# Mutating a helical minibinder against a Psychrobacter AsnC family regulator

The binder covered a mixed surface of helix, strand and loop on an AsnC family transcriptional regulator from Psychrobacter. Hydrophobic side chains, arginines and exposed backbone lay side by side there.

Target sequence: MKTPDLLDNFDKEILRTLQEDNKTSLKLLSEKVCLSIASVQRRIKKMEDSGVISTNTAVVDPIKIGKLITIVVEIHIEKSHSSKMDELKKSFSEPPIQQCYYVTGDADFILILVVSSMEEYSVIRKELFYDNPNIKWFRTMIVMDRVKSTLHQLI

Starting binder, 75 residues: QRRRRRMRRKRRRMEQEIDEVEVAIEKMEEEISDSSDDDDDDDSKYRKELLKELRQLLKILEKDFREFMEAMRQQ

Predicted complex (target, then binder):
């Protein structure tokens, strides 16, 4: 549950700092925002409990683990009942799909996948898209350059 | 007649996908050629690896298309 009016300027500075380096110590945060360590700790916990900080995870560079290929897929759906839409959203919420957006415009969904090879993608493509009767058509776009890819919010 | 329309649409989609990958390969080949004078960096190595994977995808799509066309002839 998100309430933007719960964030003061101290909370915002803590968030900005943690987005740059999530391992920033409570001591350094305390010094930067001029609050006690206990106060910073309570604010962080409150933001975690409320979901302002949604997750604390390591961000992995896919290229350095051999996932060289980022793929964008446009999905166009056959006109159908709303129950088919929910089923599709569920299937697109599972691995190997990294991101799935239900969008306005000509496409219905935009998917992001990161794979190690086109052979891997070919299997995913056939199973999730090509053989799926709910999909009118789909378009594969291979990312030629990851110009910018970040989860940072501008605070 | 309805089946025939569906198969023609599927054929066209497969052809379009092949064409799009061919265009991407040509584009990547141009980018690699333009940057070959400075080919020591990680971006150049990455683009060459990506080009190999694009060519592999094209082979997969062409195989699928040949199999589709053969299945159409058997009917």

Binder helix 1 ran past target Y130, W137, R139 and M144, forming salt bridges with R125 and R139. Helix 2 covered target L68, I69, M118 and I142, and also reached R125 and M144.

Every structure and outcome here was computed, not measured in an assay. Each variant was made from the best design so far, the incumbent, and compared with it. All mutations were in the binder.

## K10Y+R13W+L57V

K10Y+R13W+L57V was predicted to be harmful. In the starting design, K10 lay against target Y130 and R13 against target W137, while L57 on helix 2 met target M118. The variant could not be placed reliably, so its contacts were unknown. Either the bulky rings or the shorter valine could have spoiled the fit.

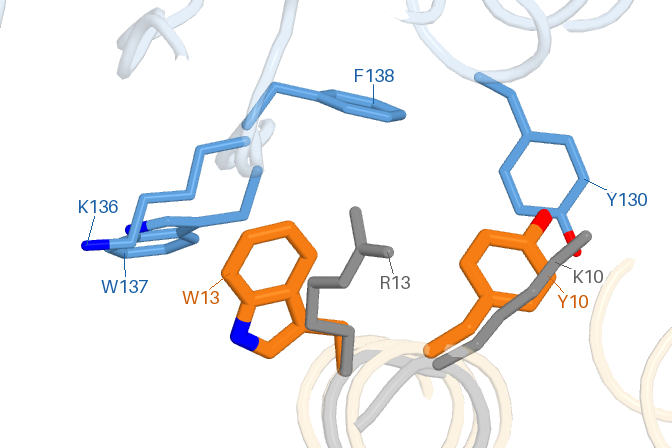
R13W and K10Y laid onto the earlier pose near target Y130, K136, W137 and F138, with old side chains gray, new ones orange and target residues blue. Here and below, any dashes link polar atoms that lie close in one sampled model; the discussion ignores those that don't recur across predictions.

## E20A+E31Y+L57V

With E20A+E31Y+L57V, predicted binding was reduced, and no dependable arrangement emerged. Alanine could not replace the salt bridge from E20 to target R139, whereas E31 had only grazed target M144. Valine, which is shorter than leucine and less suited to helices, was again a suspect at 57.

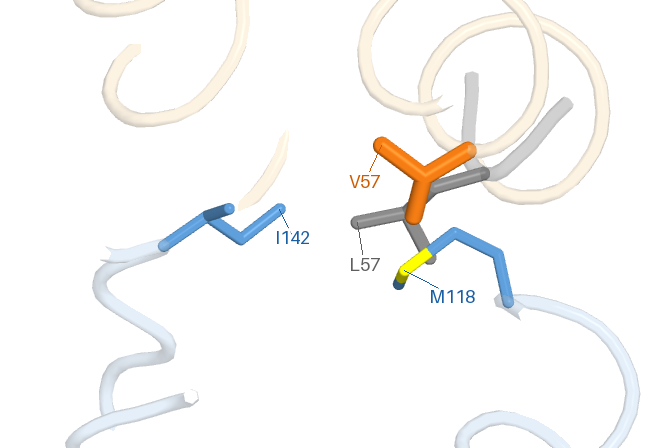
L57V beside target M118 and I142.

## K10E+E17S+K27L

K10E+E17S+K27L left predicted binding about the same, and the starting design remained the incumbent. Positions 10 and 27 let go of target Y130 and M144, and S17 traded the salt bridge with target R125 for a faint contact with target R139. Meanwhile, binder A24 reached target M144 and binder E49 reached target L68. The lost contacts were apparently dispensable or compensated.

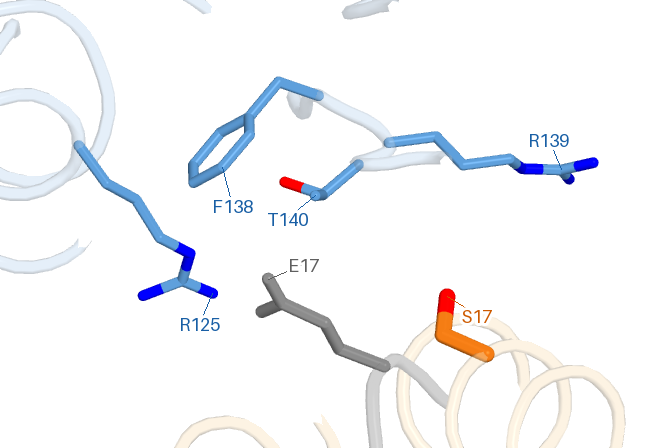
E17S with target R125, F138, R139 and T140.

## E49F

E49F alone was predicted to be helpful, and this variant became the incumbent. The glutamate on helix 2 had made no consistent contact, but phenylalanine settled against target L68 and I69. Covering these aliphatic side chains with a nonpolar ring probably explained the gain.

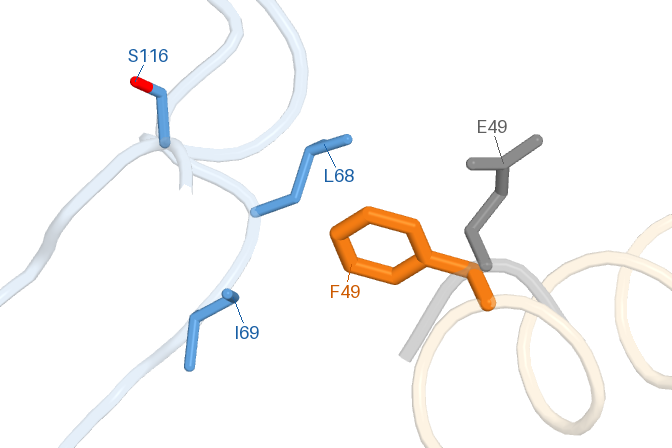
E49F next to target L68, I69 and S116.

## R13W+A24R+L57V

R13W+A24R+L57V was less likely to bind, by the model, and its position on the target was uncertain. In the incumbent, R13 touched target W137 near the like charge of target K136, A24 skimmed target M144, and L57 met target M118, T140 and I142. Every variant carrying L57V had fared worse, hinting at a need for reach there, although the mutation was never tested alone.

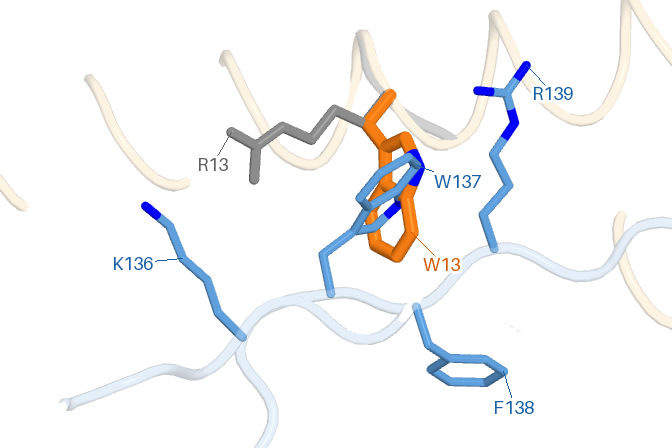
R13W laid onto the earlier pose beside target K136, W137, F138 and R139.

## R6E+L50S

Predicted binding fell with R6E+L50S, which yielded no trustworthy complex. L50 had rested on target M144, and a small polar serine would leave that methionine less covered. R6 had only brushed target E78, but a glutamate there might be repelled. The two effects could not be separated.

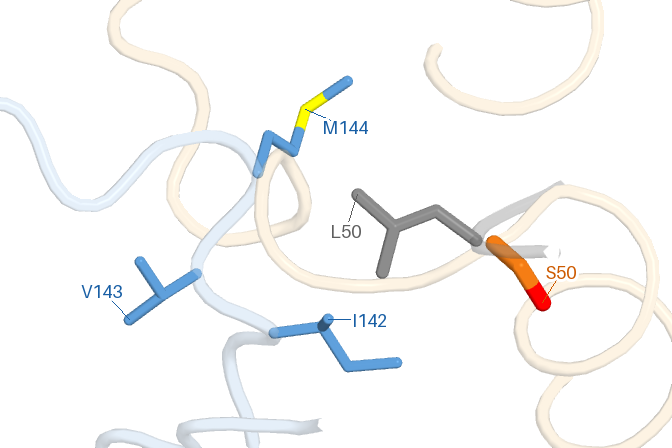
L50S laid onto the earlier pose near target I142, V143 and M144.

## E53Y

E53Y was predicted to be harmless but offered no advance, so it was not kept. E53 had touched target I69 and hydrogen-bonded to the backbone of target M118, close to the like charge of target E119. Tyrosine removed that charge and lay against I69 and M118, but lost the hydrogen bond. Binder Y46 and F49 also lost their contacts around target L68, so gains and losses may have cancelled.

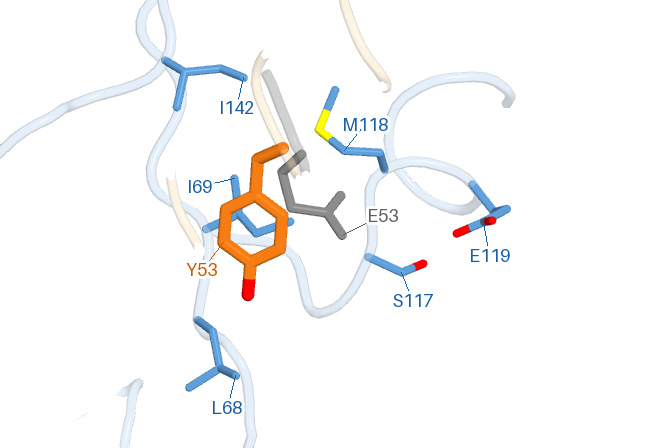
E53Y among target L68, I69, S117, M118, E119 and I142.

## I60D+L61E

The model rated I60D+L61E less likely to bind and could not settle its placement. I60 had leaned on target R125, with L61 just within reach of it. Acids near an arginine might seem attractive, but losing two nonpolar side chains, and adding an aspartate that suits helices poorly, may have cost more.

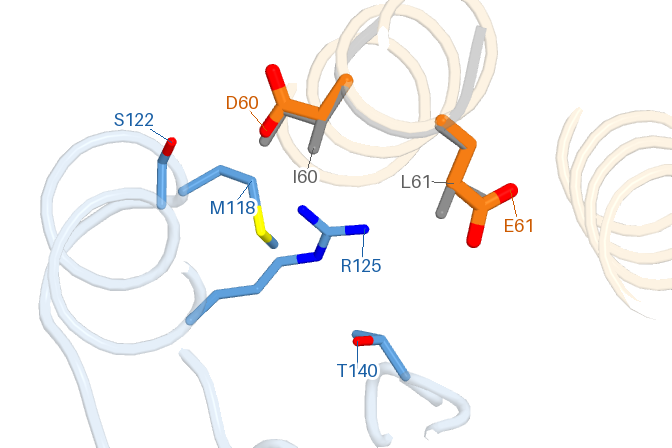
I60D and L61E laid onto the earlier pose near target M118, S122, R125 and T140.

## E17L+E20Q

E17L+E20Q sharply reduced predicted binding, leaving no reliable structure of the complex. E17 had contacted target R139 and hydrogen-bonded to the backbone of target T140, while E20 formed a salt bridge with R139. Both negative charges disappeared together. Since E17S had been tolerated in an earlier combination, suspicion fell on losing E20 or on placing leucine at this polar site.

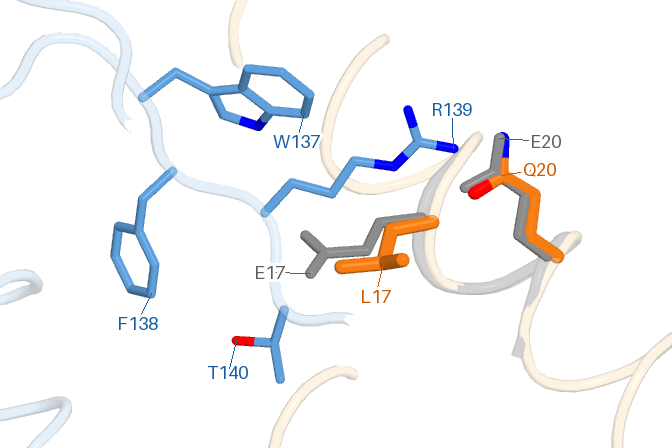
E17L and E20Q laid onto the earlier pose beside target W137, F138, R139 and T140.

## Y46I+E67Y

Y46I+E67Y was predicted to be harmful. Y46 had hydrogen-bonded to the backbone of target L68, which an isoleucine side chain cannot do, and E67 had been at the fringe of target Y130. Neither replacement held a lasting contact. The missing hydrogen bond was a plausible contributor, though E53Y had lost it without a net penalty.

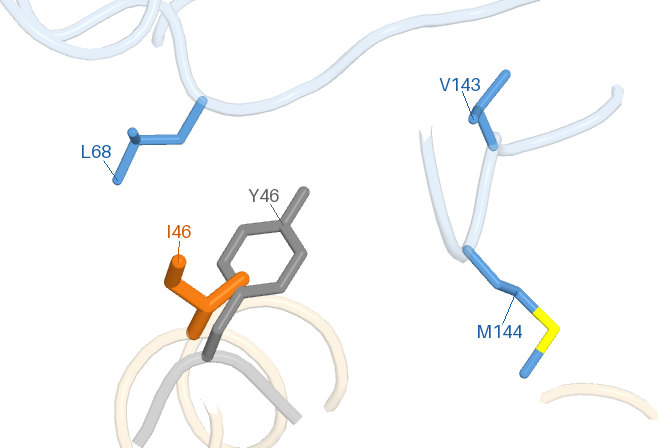
Y46I near target L68, V143 and M144.

## E53R+D64M

E53R+D64M was far less likely to bind, by the model, and could not be positioned with confidence. Arginine might have complemented target E119, but it could not accept a backbone hydrogen bond from target M118 as glutamate could. Methionine removed the charge of D64, which had paired with target R125 beside target Y130. Either mutation could have been responsible.

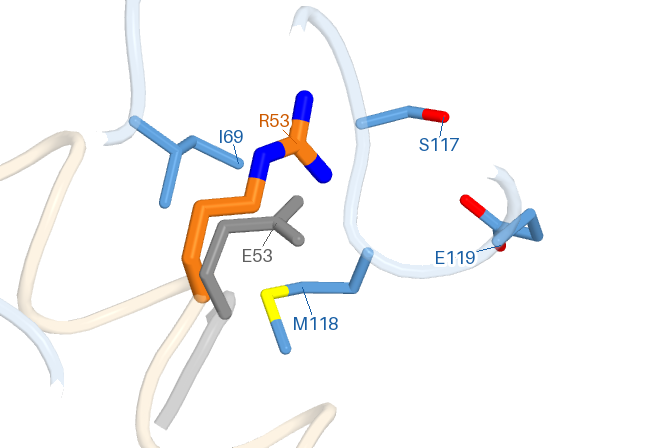
E53R laid onto the earlier pose by target I69, S117, M118 and E119.

## E17D+F49D+E53D

With E17D+F49D+E53D, predicted binding was reduced. D49 gave up the phenylalanine's contacts with target L68 and I69, consistent with that patch preferring a nonpolar partner. D53 touched target I69 and M118 but lacked the backbone hydrogen bond. D17 lost its bond to target T140 and took over the salt bridge with target R139 from binder E20.

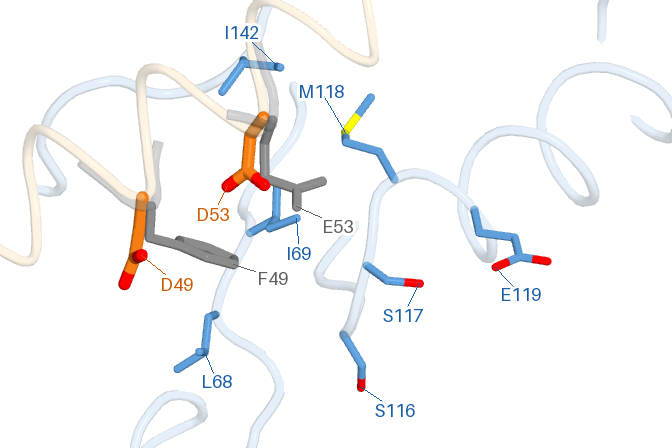
E53D and F49D with target L68, I69, S116, S117, M118, E119 and I142.

## R13E

R13E left predicted binding essentially unchanged and was not carried forward. Glutamate kept the contact with target W137, removed the like charge near target K136 and formed a salt bridge with target R139. These apparently favorable changes did not explain the flat result.

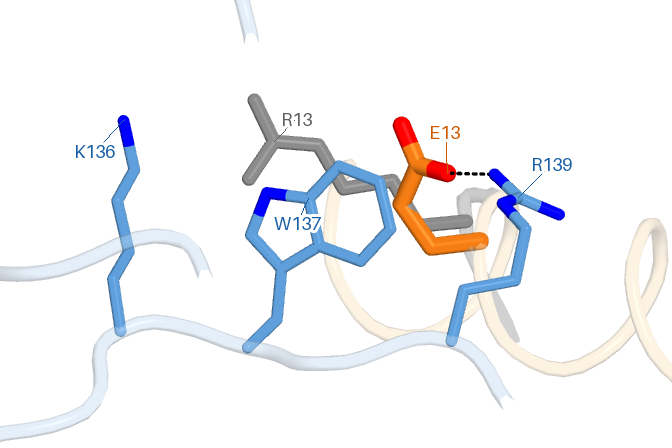
R13E beside target K136, W137 and R139.

## L50W

L50W on its own was predicted to be harmful, and the modelled placement became unreliable. Leucine had sat against target M144, where tryptophan was probably too bulky. Together with the serine variant, this suggested a site suited to a medium-sized hydrophobic residue.

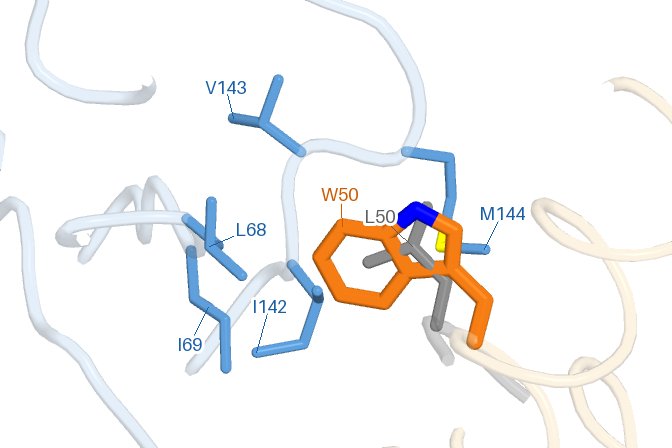
L50W laid onto the earlier pose among target L68, I69, I142, V143 and M144.

## Y46N+F49L+Q56Y

Y46N+F49L+Q56Y was about as likely to bind as the incumbent, by the model, and did not replace it. L49 still covered target L68 and I69, suggesting that an aromatic ring was not essential. N46 lost the hydrogen bond to target L68 and only skimmed target M144. Y56 extended the glutamine's contact with target M118 to target E119, perhaps compensating.

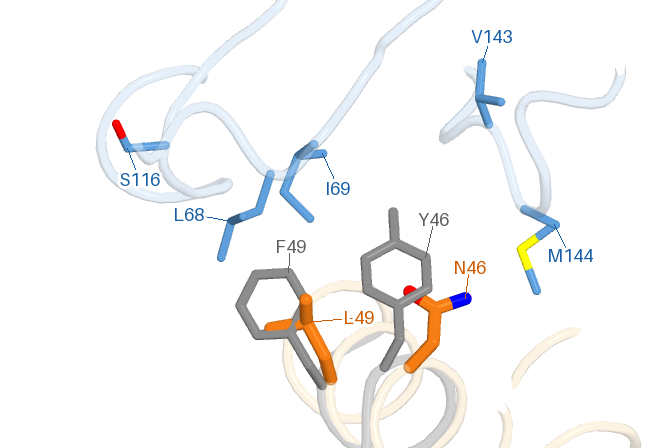
F49L and Y46N near target L68, I69, S116, V143 and M144.

## E70A

E70A was predicted to be harmless, with no benefit, and was set aside. Neither side chain at this helix 2 position made a persistent contact with the target.

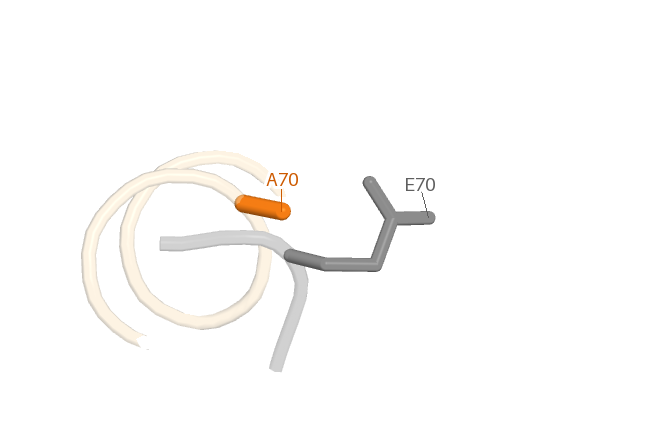
E70A, with no target residue close enough to be drawn.

## R13Q+E53Q

R13Q+E53Q greatly improved predicted binding and became the incumbent, with F49 retained. Where R13 had touched target W137, Q13 nestled against target Y130, W137 and F138 and hydrogen-bonded to the F138 backbone. Q53 kept the contact with target I69 and the backbone bond to target M118, and now also lay against that methionine.

Both amides could bond to backbone without the like charges that had faced target K136 and E119, a plausible reason for the gain, though neither was tested alone. Binder R9 and K10 also gained salt bridges to target E78 and D131, while binder D64 lost its bridge to target R125.

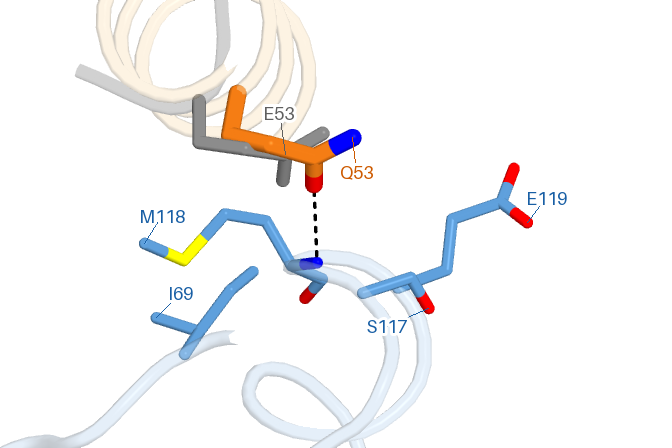
E53Q with target I69, S117, M118 and E119.

## Q13L+E31D+L50S

Predicted binding dropped steeply with Q13L+E31D+L50S. L13 touched the same three aromatic target residues as glutamine but could not hydrogen-bond to the F138 backbone. S50 made only glancing contact around target M144, and D31 lost the glutamate's marginal contact there. The binder shifted, and the salt bridges from its R9 and K10 broke. Positions 13 and 50 were both likely contributors.

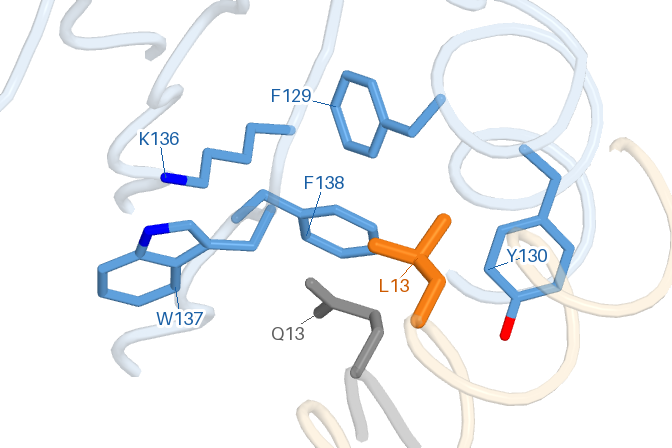
Q13L among target F129, Y130, K136, W137 and F138.

## M28L+L57Y+F68V

M28L+L57Y+F68V was more likely to bind, by the model, and took over as the incumbent. Leucine at 57 had met target M118, whereas tyrosine also reached Y121 and S122 along the same target helix. L28 preserved the contact with target M144, and position 68 stayed marginal to target Y130. Binder L50 and Q53 gained contacts with target I142 and S117, respectively. The broader coverage by Y57 was the most evident explanation, but it was not isolated.

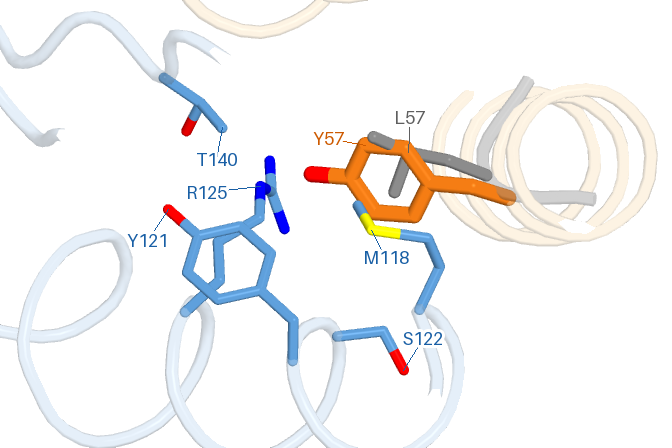
L57Y beside target M118, Y121, S122, R125 and T140.

## The final design and what this target favors

The best design overall carried R13Q+M28L+E49F+E53Q+L57Y+F68V. Its predicted binding was greatly improved over the start, and its interface was modelled with confidence.

Final binder: QRRRRRMRRKRRQMEQEIDEVEVAIEKLEEEISDSSDDDDDDDSKYRKFLLKQLRQYLKILEKDFREVMEAMRQQ

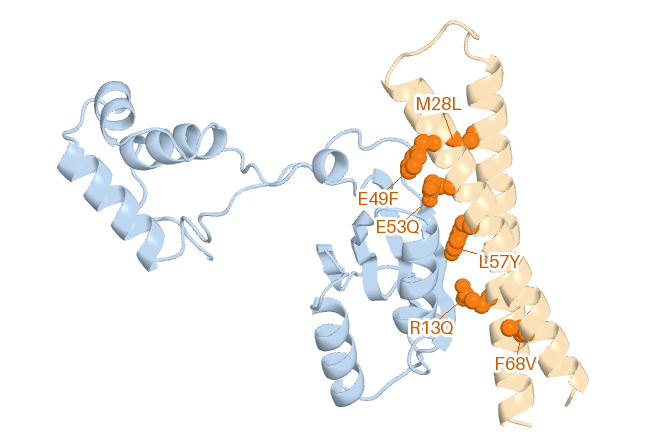
The final complex, with the target pale blue, the binder pale orange and side chains that differ from the start as orange spheres.

The predictions favored a nonpolar face on binder helix 2: phenylalanine, or possibly leucine, at 49 over target L68 and I69, leucine at 50 against target I142 and M144, and tyrosine at 57 along target M118, Y121 and S122. They also favored glutamines at binder 13 and 53, bonding to the backbone of target F138 and M118, and an acid at binder 20 facing target R139.

The clearest thing to avoid was tryptophan at binder 50. Evidence from combinations also argued against serine at 50, valine at 57, tryptophan or leucine at 13, arginine at 53, acids at 49, 60 and 61, and removing the charges at 17 and 20 together. Overall, the model preferred well-sized hydrophobic side chains over the target's nonpolar patches, flanked by neutral amides at its exposed backbone.